# Changing a two-helix minibinder against a maturase domain

The target was a group II intron maturase-specific domain-containing protein from Desulfobacter, possibly just one domain of it.

Target sequence: MRRSPRSGKWYPHTEPSKRSVERIKATVKRLTHRRRTPISVPNLIDEINYAIQGWSAYFHYKHSTKVLARVKWFTEERVRKHLCVRHKVRTRTNGYKRFSTDFLYNKLYLYRIPTYAKWKRA

Starting binder, 68 residues: QDEEEEEEIFEEIYEAFRAAHEEFADDFEEEAEKLGLSEEEEDAIEDRPMEIFFDMFLEALEALLEEQ

In silico complex, binder last:
Amino acid sequence: MRRSPRSGKWYPHTEPSKRSVERIKATVKRLTHRRRTPISVPNLIDEINYAIQGWSAYFHYKHSTKVLARVKWFTEERVRKHLCVRHKVRTRTNGYKRFSTDFLYNKLYLYRIPTYAKWKRA
Amino acid sequence: QDEEEEEEIFEEIYEAFRAAHEEFADDFEEEAEKLGLSEEEEDAIEDRPMEIFFDMFLEALEALLEEQ
């Protein structure tokens, strides 16, 4: 592979592009479609984890925290919505009670996209 | 100590805006059912409000952290 003088090889870490963000959101949306309820929850989570881990691996979270947090929020909401439809939980409020953030990460083992919340000033 | 406070502020604001978005989404889903919207139609309409709530969260977070 030839080196580009203006490629990422020459620059410090960069934030995900808008196109890259739209692609991962589209992937997560596709994986959580209502038509995919026959897929077991563990297998669904494995597919989602593979996608978001692969996507996030190119970014350093200290420089991409806001974009990573945006994708993290989107993923949590898509998974929760899918589970609600799948289990016939009618409202988002009840969905959050049953499929809380803790449940997603600690019971279903959803990959926690790293978001560095420290806004270091010194 | 400053880092703990920033993390608490982050978590509190994050949960508040997420809860507000969920309340909106509950209202929207009720109306979408009445209108018979497809999943694709619901998703297309919901994407923009979700981005707006998240943008508001980011603005609030930055404003509060700057006050420190």
């Amino acid at each position: 592979m030839r080196r580009s003088p203006r490629s990422g090889k020459w620059y410090p870490h960069t934030e995900p592009s808008k196109r890259s963000v739209e692609r991962i959101k589209a992937t997560v949306k596709r994986l959580t479609h209502r038509r995919r309820t026959p897929i077991s929850v563990p297998n669904l989570i494995d597919e989602i984890n593979y996608a978001i881990q692969g996507w996030s691996a190119y970014f350093h979270y200290k420089h991409s925290t806001k974009v990573l947090a945006r994708v993290k929020w989107f993923t949590e909401e898509r998974v929760r919505k899918h589970l609600c439809v799948r289990h016939k939980v009618r409202t988002r409020t009840n969905g959050y009670k049953r499929f809380s953030t803790d449940f997603l990460y600690n019971k279903l083992y959803l990959y926690r996209i790293p978001t560095y919340a420290k806004w270091k000033r010194a | 100590q400053d880092e703990e406070e920033e993390e608490e502020i982050f978590e509190e604001i994050y949960e508040a805006f997420r809860a507000a978005h969920e309340e909106f989404a509950d209202d929207f889903e009720e109306e979408a059912e009445k209108l018979g919207l497809s999943e694709e139609e619901e998703d297309a309409i919901e994407d923009r409000p979700m981005e707006i709530f998240f943008d508001m969260f980011l603005e609030a977070l930055e404003a509060l952290l700057e006050e420190q």

No experiment stands behind the structures or outcomes described here; all were computed.

The acidic binder laid two helices across a largely basic surface. Its Y14, R18, H21, M50 and F54 gathered around target W73, while F10, L61 and L65 met target W119. Carboxylates along helix 2 paired with the target's lysines and arginines, and D26 on helix 1 held the target's T91–T93 stretch.

Each step was compared with the reference, meaning the best design up to that point.

## Step 1: F10L+D26Y+F54Y

With F10L+D26Y+F54Y, the modelled complex seemed far more loosely bound. The variant could not be placed reliably, so its contacts were unknown. On helix 1, F10 had rested on target W119 and D26 had hydrogen-bonded to target R92 and T93; on helix 2, F54 had covered target A69, R70 and W73. Disturbing any of these could have been responsible.

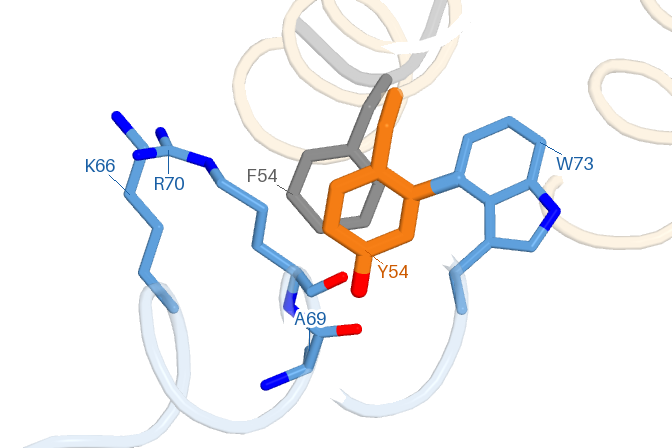
F54Y beside target K66, A69, R70 and W73, with the old side chain gray, the new one orange and target residues blue. In every panel, a dashed line is a polar contact in that particular model; the text goes by what most predictions agree on, which may be fewer bonds.

## Step 2: E6Q+E22A+M50L

With E6Q+E22A+M50L, the binder's predicted affinity for the target rose. On helix 1, Q6 gained a hydrogen bond to target Y116. A22 gave up a salt bridge to target R80 and leaned on target R92, but also removed a negative charge near target E77. On helix 2, L50 kept methionine's contacts with target W73, F74 and E77 using a less flexible side chain. Any of these might have helped, and all were carried into the new reference.

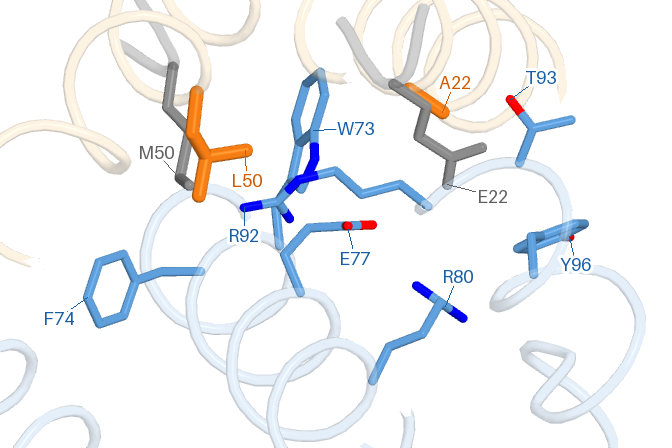
M50L and E22A with target W73, F74, E77, R80, R92 and Y96.

## Step 3: E46I

Where E46I was made, computed affinity dropped sharply. E46, on helix 2, had lain against target K81 and formed a salt bridge with target R92. No dependable binding arrangement emerged for the variant, probably because isoleucine offered this positive patch no compensating charge.

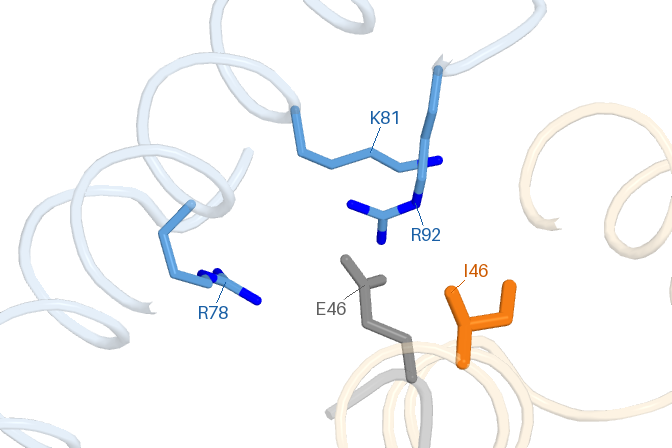
E46I, laid onto the earlier design's pose, near target R78, K81 and R92.

## Step 4: A44Y+F57I

Per the model, A44Y+F57I probably impaired recognition of the target. Both positions lay on helix 2, where A44 had grazed target K29 and F57 had rested against target W73. Neither replacement kept a lasting contact. The binder shifted, and Y14 lost its hydrogen bond to target E76. Isoleucine may have been too short to replace the ring, though tyrosine's bulk could also have mattered.

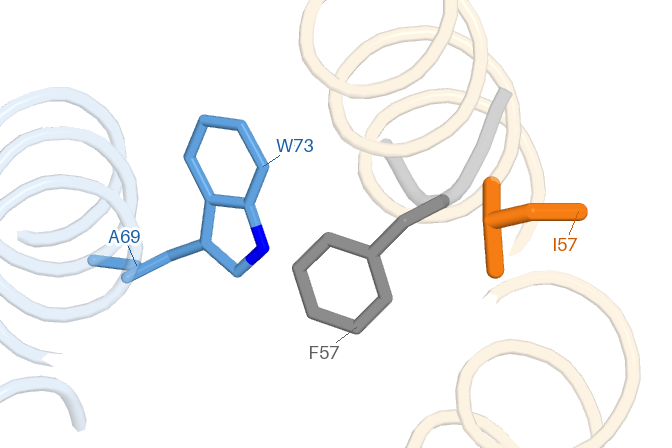
F57I near target A69 and W73.

## Step 5: E11Q+Y14M+E33W

The E11Q+Y14M+E33W variant was predicted to bind less strongly than the reference. Of these helix 1 positions, 11 and 33 had no persistent contact before or after. M14 still touched target W73 but lacked the hydroxyl that had bonded to target E76, a plausible though unisolated cause.

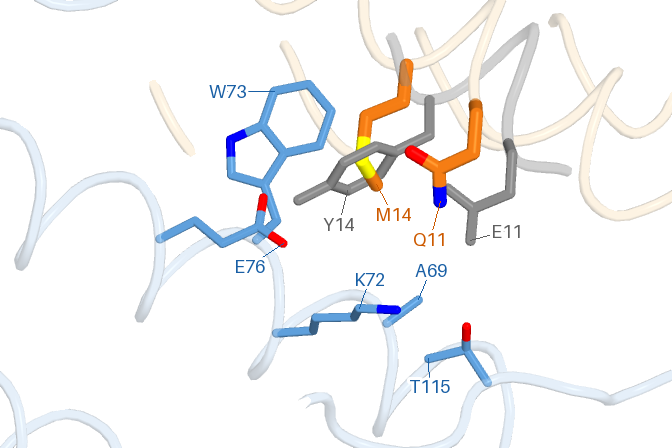
Y14M and E11Q with target K72, W73, E76 and T115.

## Step 6: F10Y

Of the reference and the F10Y variant, the better predicted binder was the variant. In the reference, F10 on helix 1 no longer held a consistent contact, and Y10 only brushed target T115. Elsewhere, binder R18 gained a salt bridge to target E77 and a hydrogen bond to the backbone of target W73. The added hydroxyl may therefore have acted indirectly, by adjusting how the helix sat. F10Y joined the reference.

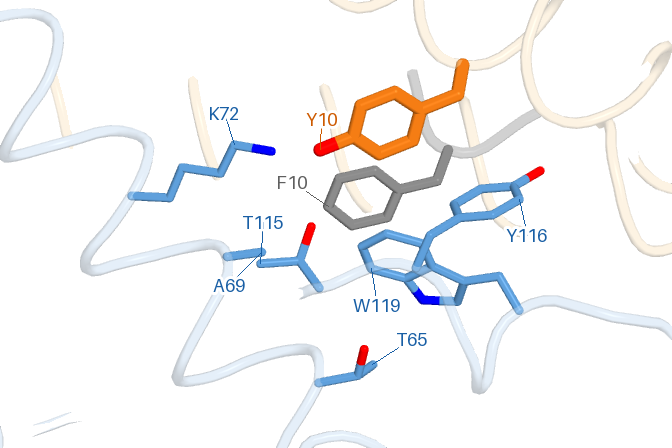
F10Y among target A69, K72, T115, Y116 and W119.

## Step 7: Y10W+E66Q

With Y10W+E66Q, the predicted complex seemed much more loosely bound. Position 66, at the end of helix 2, stayed clear of the target. W10 now reached target A69, but hydrogen bonds from binder E15 to target Y96 and from binder R18 to the target W73 backbone disappeared. The larger ring may have displaced helix 1.

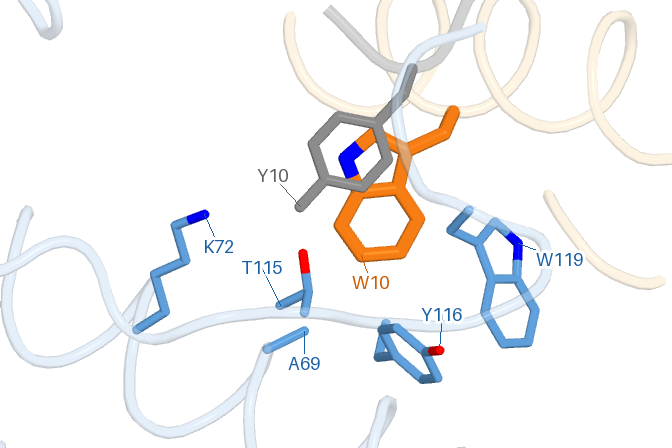
Y10W with target A69, K72, T115 and W119.

## Step 8: R18A+D47E+L65I

With R18A+D47E+L65I, modelled affinity fell steeply. R18, on helix 1, had lain against target W73 and Y96 and paired with target E76 and E77; alanine kept only the Y96 contact. On helix 2, E47 added a salt bridge to target K25 but left target F74, while I65 still met target W119. Losing arginine's combination of reach and positive charge seemed the likeliest cause.

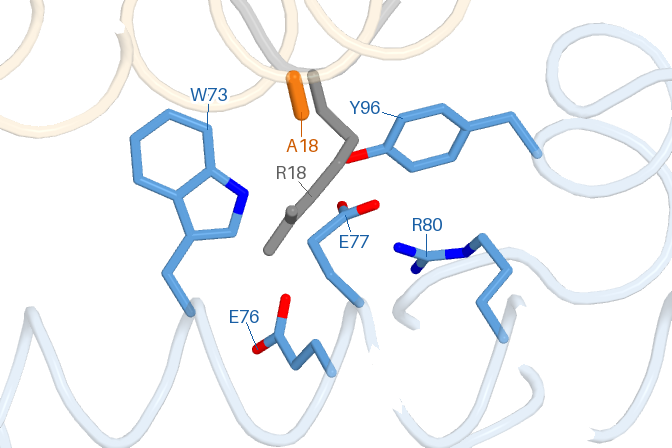
R18A facing target W73, E76, E77, R80 and Y96.

## Step 9: Q6L

Where Q6L was made, the binder's expected affinity slipped a long way. Q6, early in helix 1, had by now only skimmed target Y116, W119, K120 and R121, yet the variant's placement became uncertain. A polar side chain may suit this partly charged edge, but such light contacts did not explain so large an effect.

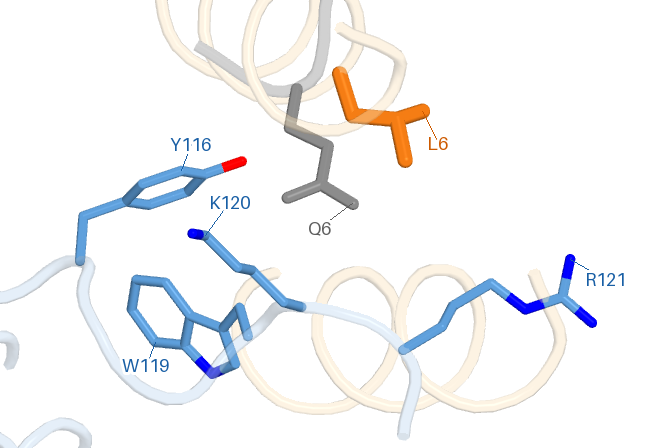
Q6L, laid onto the earlier design's pose, near target Y116, W119, K120 and R121.

## Step 10: E7Q+E51D

In the model, E7Q+E51D probably enhanced recognition of the target. Q7 removed a charge from helix 1 and came into faint contact with target A117. On helix 2, D51 retained the salt bridges to target K25 and R70, though it no longer lay along R70. A shorter acid may lose less freedom on binding, but the contacts offered no clear explanation. Both changes entered the reference.

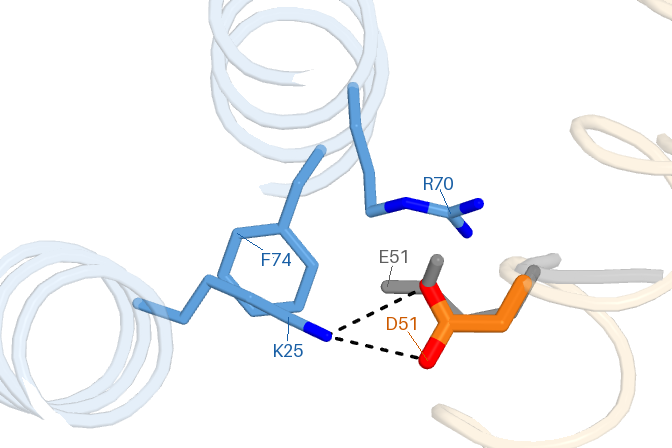
E51D with target K25, R70 and F74.

## Step 11: Y14K+E46D+L58I

It seemed from the prediction that Y14K+E46D+L58I bound less strongly than the reference. K14 stayed against target W73 and replaced tyrosine's hydrogen bond to target E76 with a salt bridge. On helix 2, I58 preserved the contact with target K66. E46 had been bridging target R78, K81 and R92, and the shorter D46 missed R78. Lost reach or the missing ring could have outweighed the new charge pair.

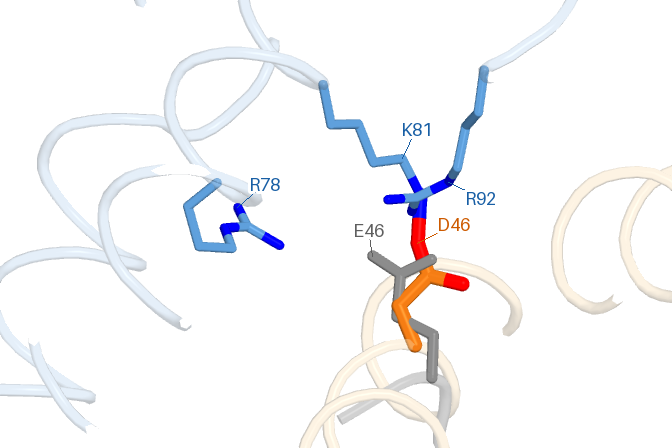
E46D facing target R78, K81 and R92.

## Step 12: E23R+D26Y+E62Q

Between the reference and E23R+D26Y+E62Q, the reference was by far the better predicted binder. Position 23 only grazed target T93 either way. Y26 still touched target T91 but lost aspartate's hydrogen bonds to the target R92 and T93 backbone and the T93 side chain. On helix 2, Q62 gave up the salt bridge to target K66. A small carboxylate suits backbone NH groups, so D26Y was a likely contributor.

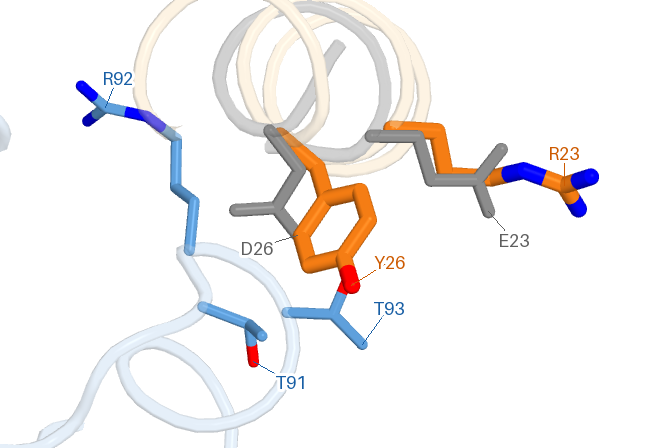
D26Y and E23R beside target T91, R92 and T93.

## Step 13: E40D+A44D

With E40D+A44D, the computed complex seemed more loosely bound. Both helix 2 changes added contacts: D40 hydrogen-bonded to target H33, and D44 paired with target K29. On helix 1, however, E15 lost its hydrogen bonds to the target Y96 backbone and target T101. The local gains may have cost the binder its fit elsewhere.

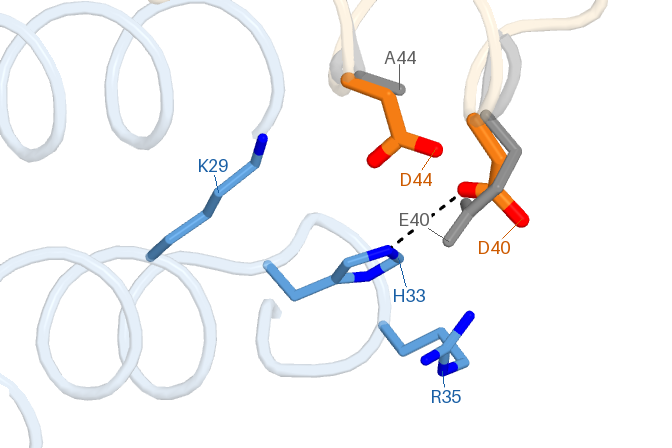
E40D and A44D near target K29, H33 and R35.

## Step 14: L50P

With L50P, predicted affinity fell heavily. Leucine had nestled against target W73, F74 and E77. Proline kept the E77 contact and a backbone hydrogen bond to W73, but no longer covered either ring. Lacking a backbone NH, it probably also strained the middle of helix 2.

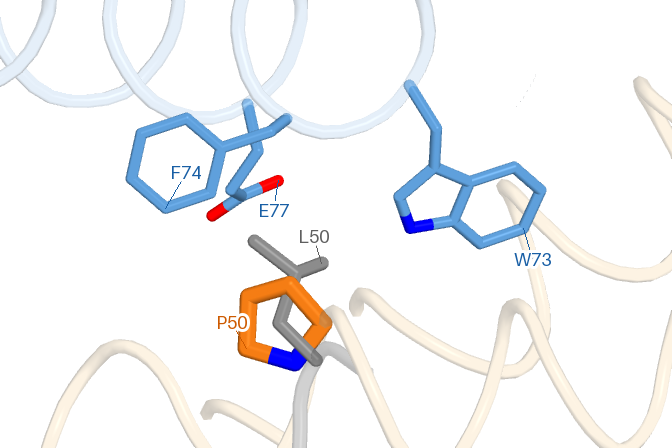
L50P against target W73, F74 and E77.

## Step 15: R18Y+D26G+F54Y

Where R18Y+D26G+F54Y was made, modelled affinity dropped drastically. The model found no trustworthy placement. Y18 lacked the charge that had engaged target E76 and E77, G26 had no side chain to offer target R92 and T93, and Y54 added a hydroxyl where phenylalanine had met target A69, R70 and W73. Their effects could not be separated.

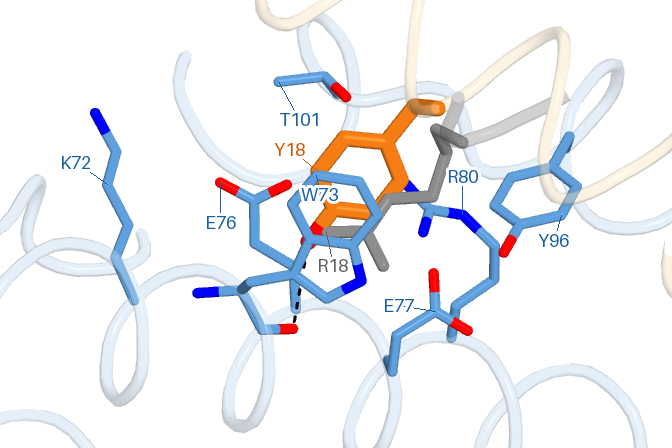
R18Y with target W73, E76, E77, R80 and Y96.

## Step 16: R18M+A44E+E46I

Per the model, R18M+A44E+E46I probably impaired recognition severely. How the variant sat was unresolved. Methionine could not reproduce R18's salt bridges to target E76 and E77, and E44 put an acid where alanine had grazed target K29. E46I again removed the charge facing target R78, K81 and R92, and its showing in step 3 suggested it could have sufficed alone.

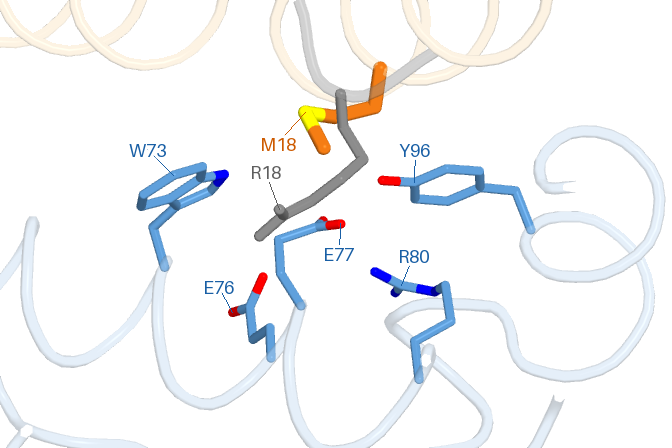
R18M near target W73, E76, E77, R80 and Y96.

## Step 17: E46D+L58I

The E46D+L58I variant appeared, by computation, to bind less strongly than the reference. As in step 11, I58 stayed against target K66, and D46 reached target K81 and R92 but not R78. Y14 was unchanged this time, so the setback did not require Y14K.

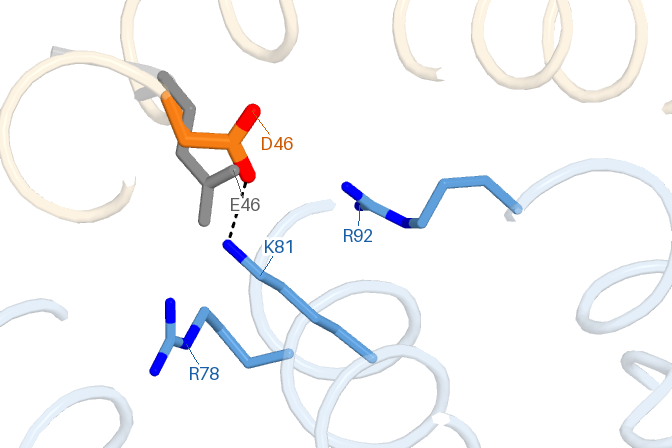
E46D beside target R78, K81 and R92.

## Step 18: E46D

Of the reference and the E46D variant, the reference was predicted to bind much better. D46 held only target R92, losing R78 and K81, and binder E15 and R18 also lost hydrogen bonds. Since the charge was unchanged, glutamate's extra methylene apparently mattered for spanning the basic cluster. The contacts did not establish why the penalty was milder alongside L58I.

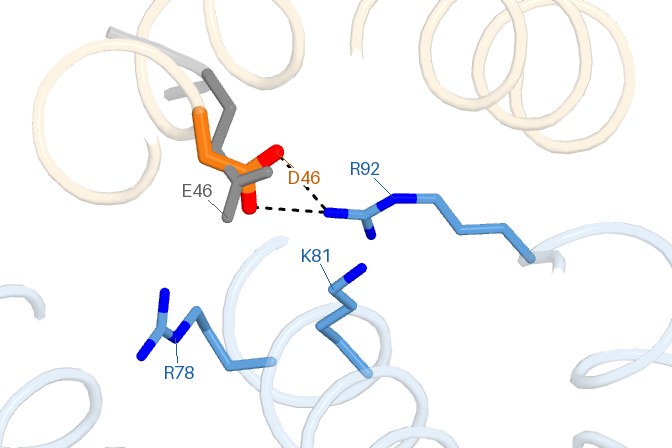
E46D with target R78, K81 and R92.

## Step 19: E39Q+F53I

With E39Q+F53I, the modelled complex seemed far more loosely bound. On helix 2, Q39 traded a salt bridge to target R34 for hydrogen bonds to it and a contact with target H33. I53 pressed against target W73, which F53 had hardly reached. Meanwhile, binder E15 lost its hydrogen bonds to target Y96 and T101, suggesting that these new contacts came with a poorer overall fit.

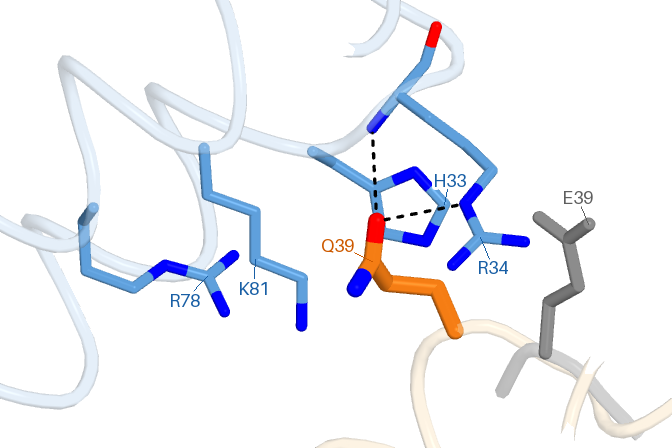
E39Q near target H33, R34, R78 and K81, with the old binder laid onto the new pose.

## The final design

The best design came from step 10 and carried E6Q+E7Q+F10Y+E22A+M50L+E51D. It was predicted to bind far better than the start, with a confidently modelled interface in which its Y10 rested on target W119.

Final sequence: QDEEEQQEIYEEIYEAFRAAHAEFADDFEEEAEKLGLSEEEEDAIEDRPLDIFFDMFLEALEALLEEQ

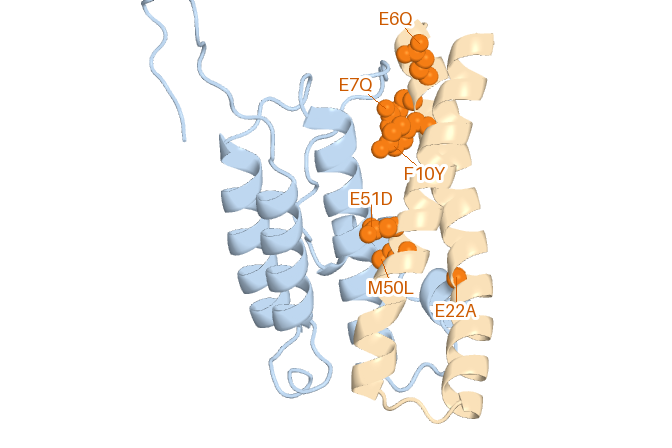
The whole final complex, with the target pale blue, the binder pale orange and side chains that differ from the start shown as orange spheres.

## What this target wants from a binder

The predictions favor hydrophobic cover around target W73, supplied by binder L50, F54 and Y14, with Y14 also bonding to target E76. Target W119 was met by binder Y10, L61 and L65, and tyrosine outperformed phenylalanine at position 10.

They also favor charges of the right length. The clearest case was glutamate at binder position 46, spanning target R78, K81 and R92. Aspartate served at 51, facing target K25 and R70. Arginine at 18, facing target E76 and E77, and aspartate at 26, holding the target R92–T93 backbone, looked important, although neither was changed alone.

The changes to avoid, by these predictions, are aspartate or isoleucine at binder position 46, proline at 50 and leucine in place of Q6. New contacts also deserve caution when they coincide with the loss of binder E15's hydrogen bonds to target Y96 and T101, a pattern that recurred among weaker predicted binders.